# Variations on a helical minibinder for a bacterial PIN domain

A lone tryptophan, presenting its broad indole ring from a helix, is the landmark of this site on a bacterial PIN domain-containing protein. The binder is a 76-residue miniprotein that reaches the site with three helices.

Target sequence: MTGLDTNVLVRYLTQDDPVQSAQVDQLIEQTLSQGKSLFINHIVLCERVWVLTRAYDYPKSDVVEVIEKILLAIQFEIEDKSSVWEALNDFKTSRADFADCLIGVKNRNAGCEKTWSFDKATCVLDSFTSLETAHLLTSPKIKPE

Starting binder: HLSKEEEKQRELNKLDVDNPHPEDQVRKYLSEFKAELSSLEKAGDDSEATKKRIKSLKKIIANYEAILAKIQAARQ

All structures here are computed, and each effect on binding reflects a prediction model's assessment of the interface, not a measurement. Each mutant is compared with its parent, the best design up to that point.

## Mutant 1

K14Q and L15K alter helix 1, and Y29L alters helix 2. Binder Lys14 forms a salt bridge with target Asp25, Leu15 rests against target Leu13, Lys69 and Ile70, and Tyr29 lies on target Leu72 and Lys81.

Predicted binding is far weaker, and the binder can no longer be placed reliably. Burying a charge at position 15 is a plausible cause, though all three changes could contribute.

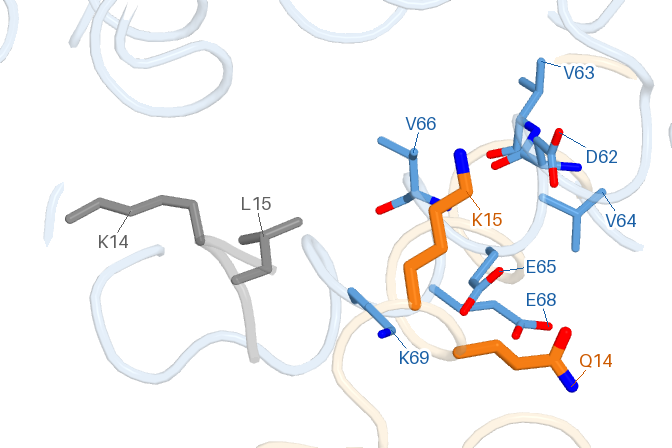
L15K and K14Q, overlaid on the parent's pose near target Glu65, Val66 and Lys69, with old side chains gray, new ones orange and target residues blue. Dashes in these pictures mark polar contacts in a single prediction; only those that persist from model to model count as bonds in the text.

## Mutant 2

The changes are Q25N, F33Y and Y64L. Binder Gln25 touches target Leu72 and Ile74, Phe33 grazes target Ser82, and Tyr64 contacts target Leu72 and hydrogen-bonds to the landmark, Trp85.

The modelled interface improves, and this becomes the parent. Binder Tyr33 and Leu64 both lie against the indole, while Asn25 bonds to the backbone of target Leu72. Better enclosure of the tryptophan may explain the gain, although no change is tested alone.

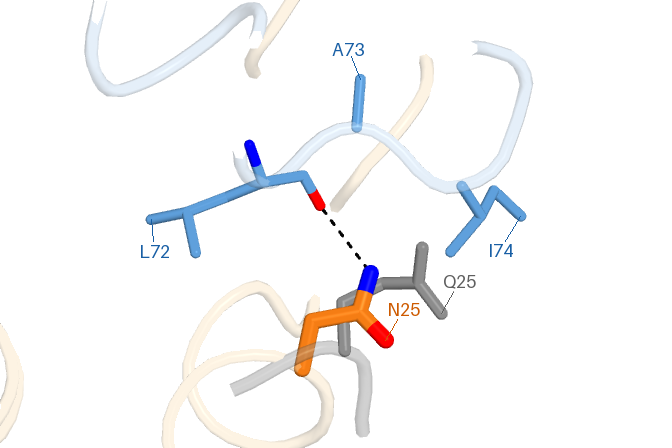
Q25N beside target Leu72, Ala73 and Ile74.

## Mutant 3

In helix 3, K59M replaces a lysine paired with target Asp90, and I60T an isoleucine resting on target Ser82 and Trp85.

Predicted binding is about the same, so the parent stays. Binder Met59 touches target Asn89, and Thr60 hydrogen-bonds to it while still meeting the tryptophan. The new contacts seem to offset those lost.

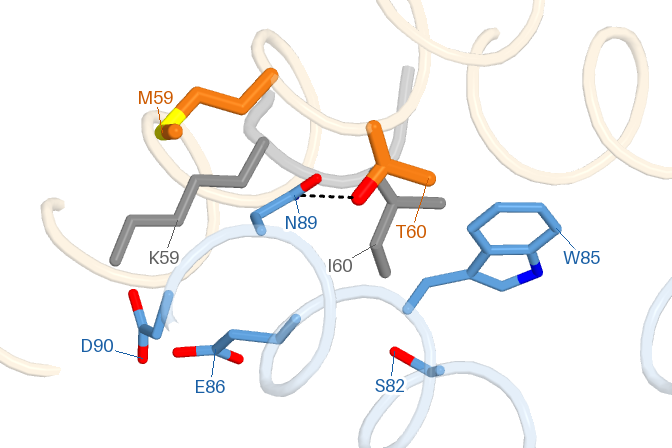
I60T and K59M with target Trp85, Asn89 and Asp90.

## Mutant 4

R53M replaces an arginine hydrogen-bonded to target Ser82, and L64K replaces the leucine on target Trp85.

The modelled interface deteriorates sharply. Binder Met53 finds no lasting partner, while Lys64 still lies against the indole. The likelier cost is the lysine, whose charge may be poorly solvated in this nonpolar cluster.

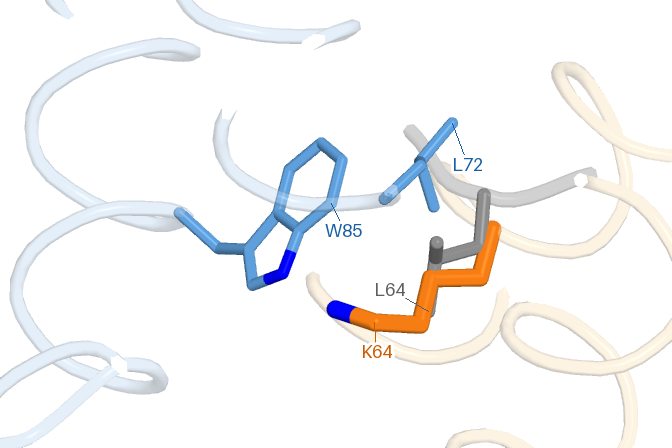
L64K next to target Leu72 and Trp85.

## Mutant 5

R53T and S56R change two hydrogen-bonding residues, the partners of target Ser82 and Glu86 respectively.

There is little effect on predicted binding, and the parent is kept. Binder Thr53 loses contact, suggesting that the arginine there is dispensable. Binder Arg56 pairs with target Glu86 but approaches target Arg108, so attraction and repulsion may cancel.

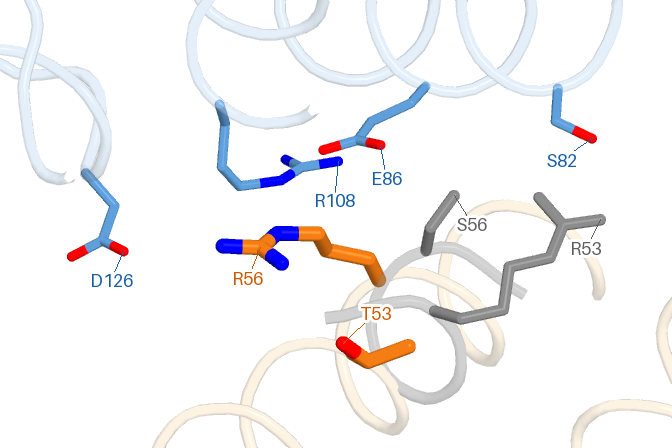
S56R and R53T near target Ser82, Glu86 and Arg108.

## Mutant 6

This mutant carries K8V, K14Y and N25F. The two lysines form salt bridges with target Asp62 and Asp25 respectively, and the asparagine bonds to the backbone of target Leu72.

The set is predicted to impair binding severely. Binder Val8 meets target Tyr58, Tyr14 meets target Tyr12 and Leu13, and Phe25 covers target Leu72 and Ile74. This packing apparently cannot repay the loss of both ion pairs and the hydrogen bond.

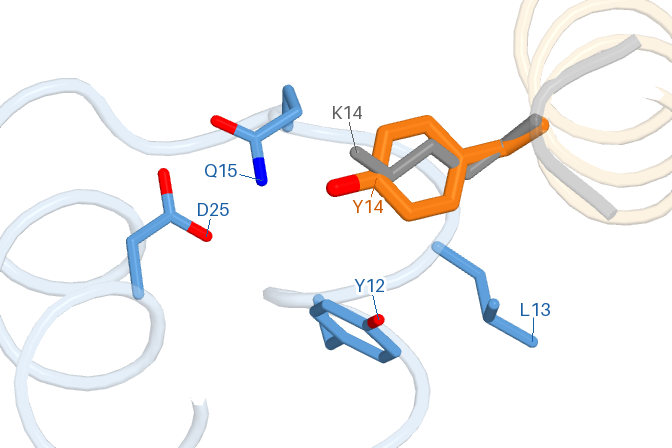
K14Y among target Tyr12, Leu13, Gln15 and Asp25.

## Mutant 7

Next come E11M, L15Y and N19S. Binder Glu11 pairs with target Arg48, Leu15 sits against target Leu13 and Lys69, and the loop residue Asn19 bonds to target Gln75 and the Ile74 backbone.

Predicted binding is much weaker. Binder Met11 gives up the salt bridge, Ser19 loses target Gln75, and Tyr15 extends to target Ile70 and Phe76. A bulky ring with a hydroxyl may suit that nonpolar recess poorly, despite the extra contacts.

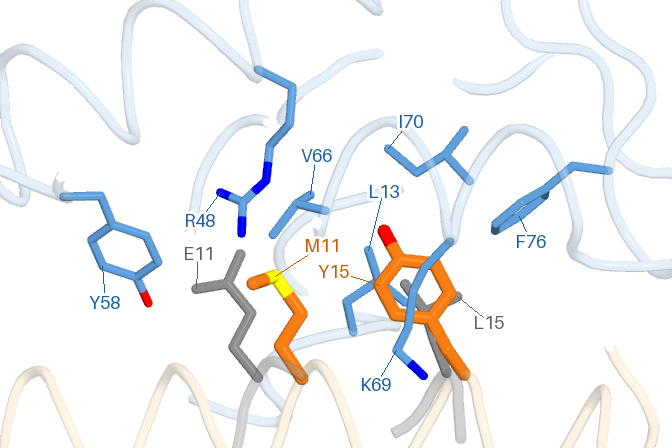
L15Y and E11M with target Leu13, Arg48, Ile70 and Phe76.

## Mutant 8

N13D changes a helix 1 residue with no regular target partner, and N63T a helix 3 residue touching target Asn89.

The modelled interface is essentially as good as before, and neither change is kept. Binder Asp13 stays clear of the target, while Thr63 bonds to target Asn89 and touches its neighbours Trp85 and Leu88. Why these additions bring no gain is unclear.

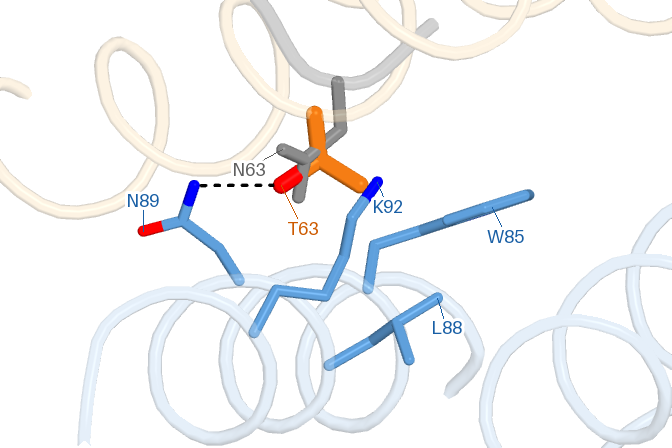
N63T beside target Trp85, Leu88 and Asn89.

## Mutant 9

K52D and S56Y sit in helix 3, where the lysine lies against target Arg108 and the serine bonds to target Glu86.

Together they are predicted to impair binding. Binder Asp52 disengages, and the new tyrosine spreads over target Trp85 and Glu86 as binder Ile60 leaves target Ser82. Mutant 5 tolerates similar losses, so the contacts do not settle the cause.

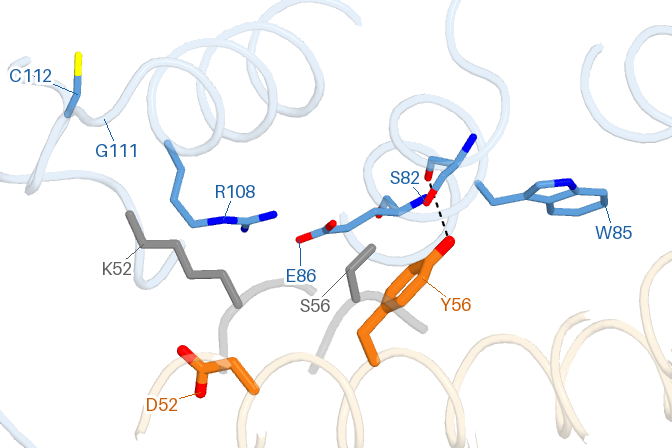
S56Y and K52D near target Trp85, Glu86 and Arg108.

## Mutant 10

D18M, V26Y and I67Y put one change in each helix. Binder Asp18 hydrogen-bonds to target Tyr12, Val26 touches target Leu72, and Ile67 contacts target Glu68 and Trp85.

The modelled interface deteriorates greatly. Binder Met18 reaches target Ala73, Gln75 and Phe76, and Tyr26 gains the tryptophan while Tyr67 loses it. Binder Lys14 also loses its salt bridge, hinting that the added bulk shifts the binder.

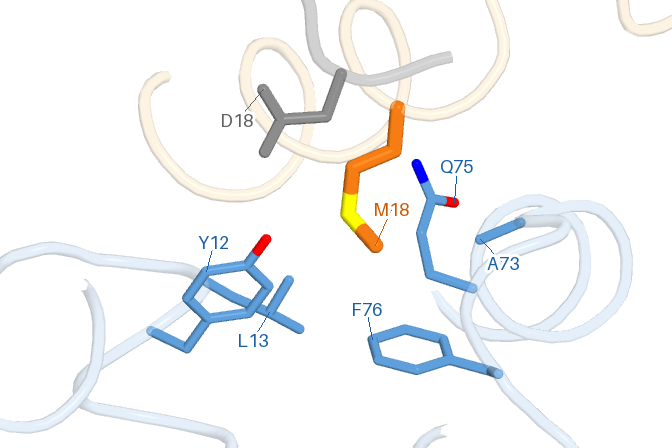
D18M with target Tyr12, Ala73, Gln75 and Phe76.

## Mutant 11

L15M replaces the leucine against target Leu13 and Lys69, and Y33K the ring on target Trp85.

Predicted binding is far weaker, with no dependable placement of the binder. Losing aromatic packing may be responsible, and flexible methionine may also be a poor substitute for branched leucine.

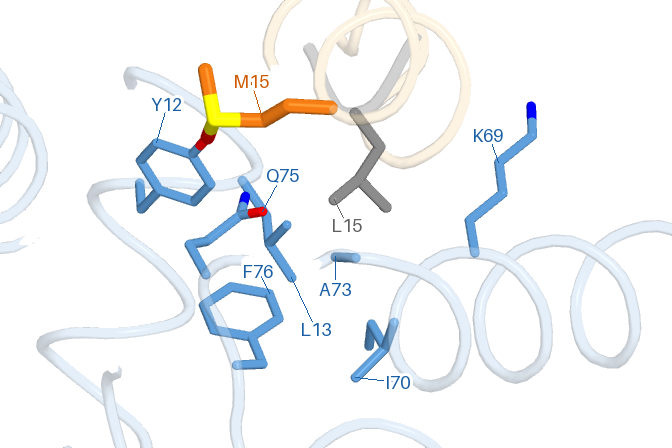
L15M near target Leu13, Lys69 and Ile70.

## Mutant 12

L12Y comes with Y33S. Binder Leu12, in helix 1, rests on target Glu65 and Val66, and Tyr33 on target Trp85.

This pair is predicted to impair binding. The new tyrosine hydrogen-bonds to target Asp62 and Glu65, but binder Ser33 falls short of the target. Uncovering part of the indole probably outweighs those bonds.

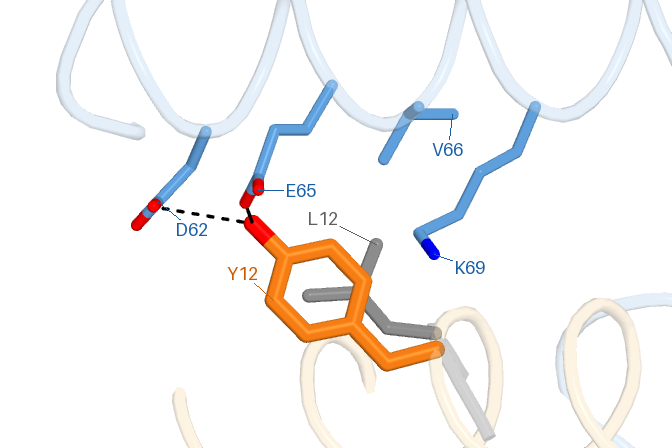
L12Y against target Asp62, Glu65, Val66 and Lys69.

## Mutant 13

E11A trims a glutamate that touches target Leu13, pairs with target Arg48 and bonds to target Tyr58. N25Q restores the starting glutamine in place of the asparagine bonded to the backbone of target Leu72.

Predicted binding is stronger, and both changes pass into the new parent. Binder Ala11 makes a backbone-to-backbone hydrogen bond with target Leu13, Glu7 takes over target Arg48, and Arg10 bonds to the backbone of target Thr14. Binder Gln25 again touches target Leu72 and Ile74. The small alanine plausibly lets helix 1 settle closer, though the glutamine may share the credit.

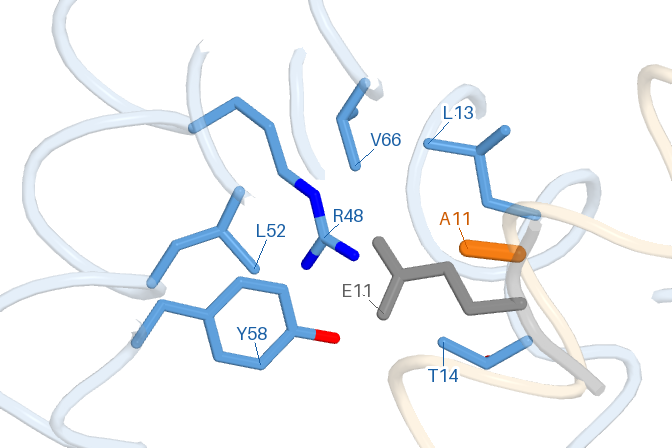
E11A with target Leu13, Thr14, Arg48 and Tyr58.

## Mutant 14

Here the changes are R10E, L12F and R53Q. Binder Arg10 bonds to the target backbone at Thr14 and Gln15, Leu12 touches target Glu65, Val66 and Lys69, and Arg53 bonds to target Ser82.

The modelled interface deteriorates. Binder Phe12 keeps the same partners, Gln53 has none, and Glu10 merely touches target Thr14. Glutamate cannot donate hydrogen bonds to backbone carbonyls, which may explain part of the loss.

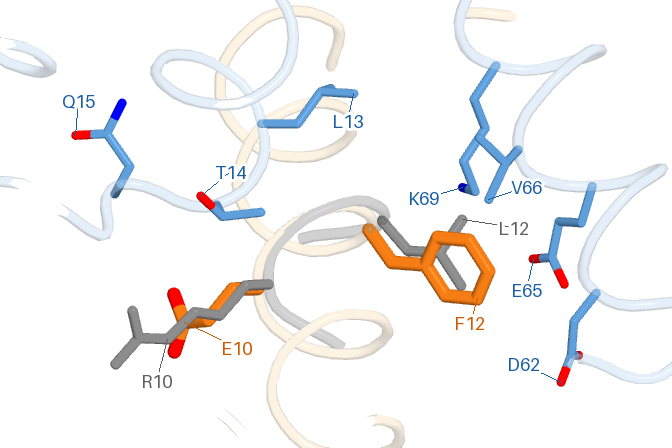
L12F and R10E near target Thr14, Gln15, Glu65 and Val66.

## Mutant 15

L15F, Q25V and K59T are combined. Binder Leu15 contacts target Leu13 and Lys69, Gln25 spans target Leu72 and Ile74, and Lys59 brushes target Asn89.

Predicted binding is weaker. Binder Phe15 adds target Ile70 and Ala73, Val25 keeps only target Leu72, and Thr59 rests on target Asn89. Binder Ala11 loses its backbone bond, so the ring may be propping helix 1 away.

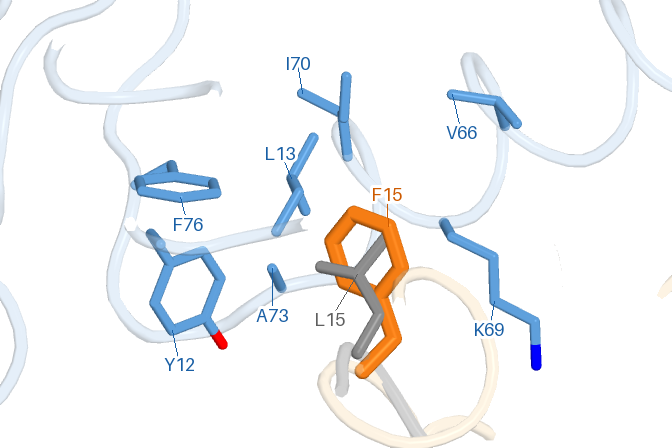
L15F among target Leu13, Lys69, Ile70 and Ala73.

## Mutant 16

E7Q, S56E and I67K each alter a charge. Binder Glu7 pairs with target Arg48, Ser56 bonds to target Glu86, and Ile67 lies on target Glu68 and Trp85.

The combination is predicted to impair binding. Binder Gln7 trades its salt bridge for a hydrogen bond to target Tyr56, Glu56 faces the like charge of target Glu86, and Lys67 leaves the tryptophan and pairs with target Glu68. New ion pairs seem insufficient to cover the losses and repulsion.

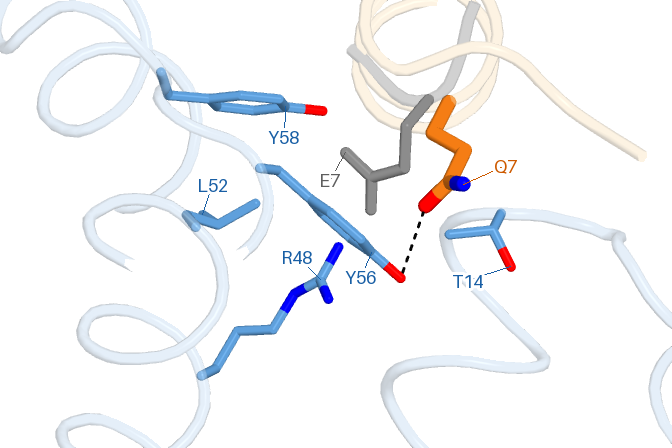
E7Q beside target Arg48, Tyr56 and Tyr58.

## Mutant 17

L12F is joined by K14T and Y33V. Binder Leu12 touches target Glu65, Val66 and Lys69, Lys14 pairs with target Asp25, and Tyr33 engages target Ser82 and Trp85.

The modelled interface deteriorates. Binder Phe12 retains its neighbours, Thr14 exchanges the salt bridge for a bond to the backbone of target Leu13, and Val33 loses contact. The latter two changes are the likelier causes.

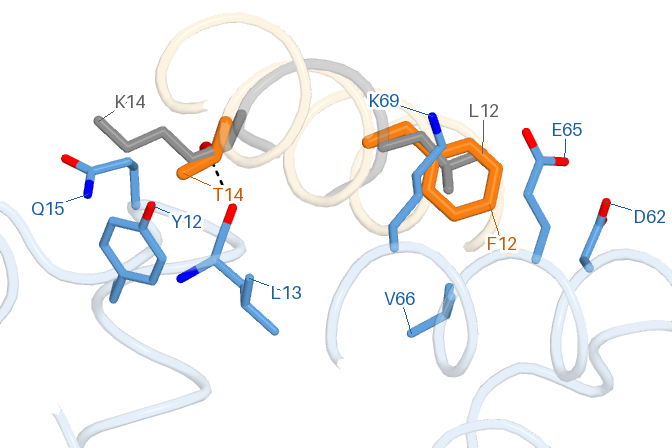
L12F and K14T with target Tyr12, Leu13, Glu65 and Val66.

## What this target wants

Mutant 13 is the best design overall. It differs from the start by E11A, F33Y and Y64L, its interface is modelled with confidence, and its predicted binding is far stronger.

Final binder: HLSKEEEKQRALNKLDVDNPHPEDQVRKYLSEYKAELSSLEKAGDDSEATKKRIKSLKKIIANLEAILAKIQAARQ

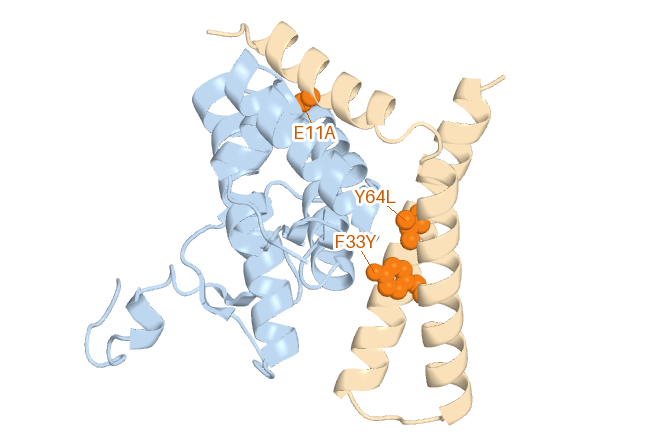
The final complex, with the target pale blue, the binder pale orange and side chains that differ from the start as orange spheres.

Because changes always come in groups, preferences at single positions are inferences. Around target Trp85, the predictions favor a largely nonpolar collar: tyrosine at binder position 33, leucine at 64 and isoleucine at 67, supported by Ile60. Binder Gln25, Val26 and Tyr29 cover nearby target Leu72.

Along helix 1 they favor a close fit, with a small residue at 11 and leucines at 12 and 15. Around that core, binder Glu7, Lys8, Lys14 and Asp16 complement target Arg48, Asp62, Asp25 and Lys69 respectively, while binder Arg10, Asp18 and Asn19 supply hydrogen bonds. Binder positions 13, 53, 59 and 63 appear more forgiving.

The predictions disfavor lysine at binder position 15 or 64, a ring at 15, loss of the ring at 33, and giving up the salt bridge at 14. Larger side chains often touch more of this target without improving the modelled interface, so fit and matched charge are better guides than bulk.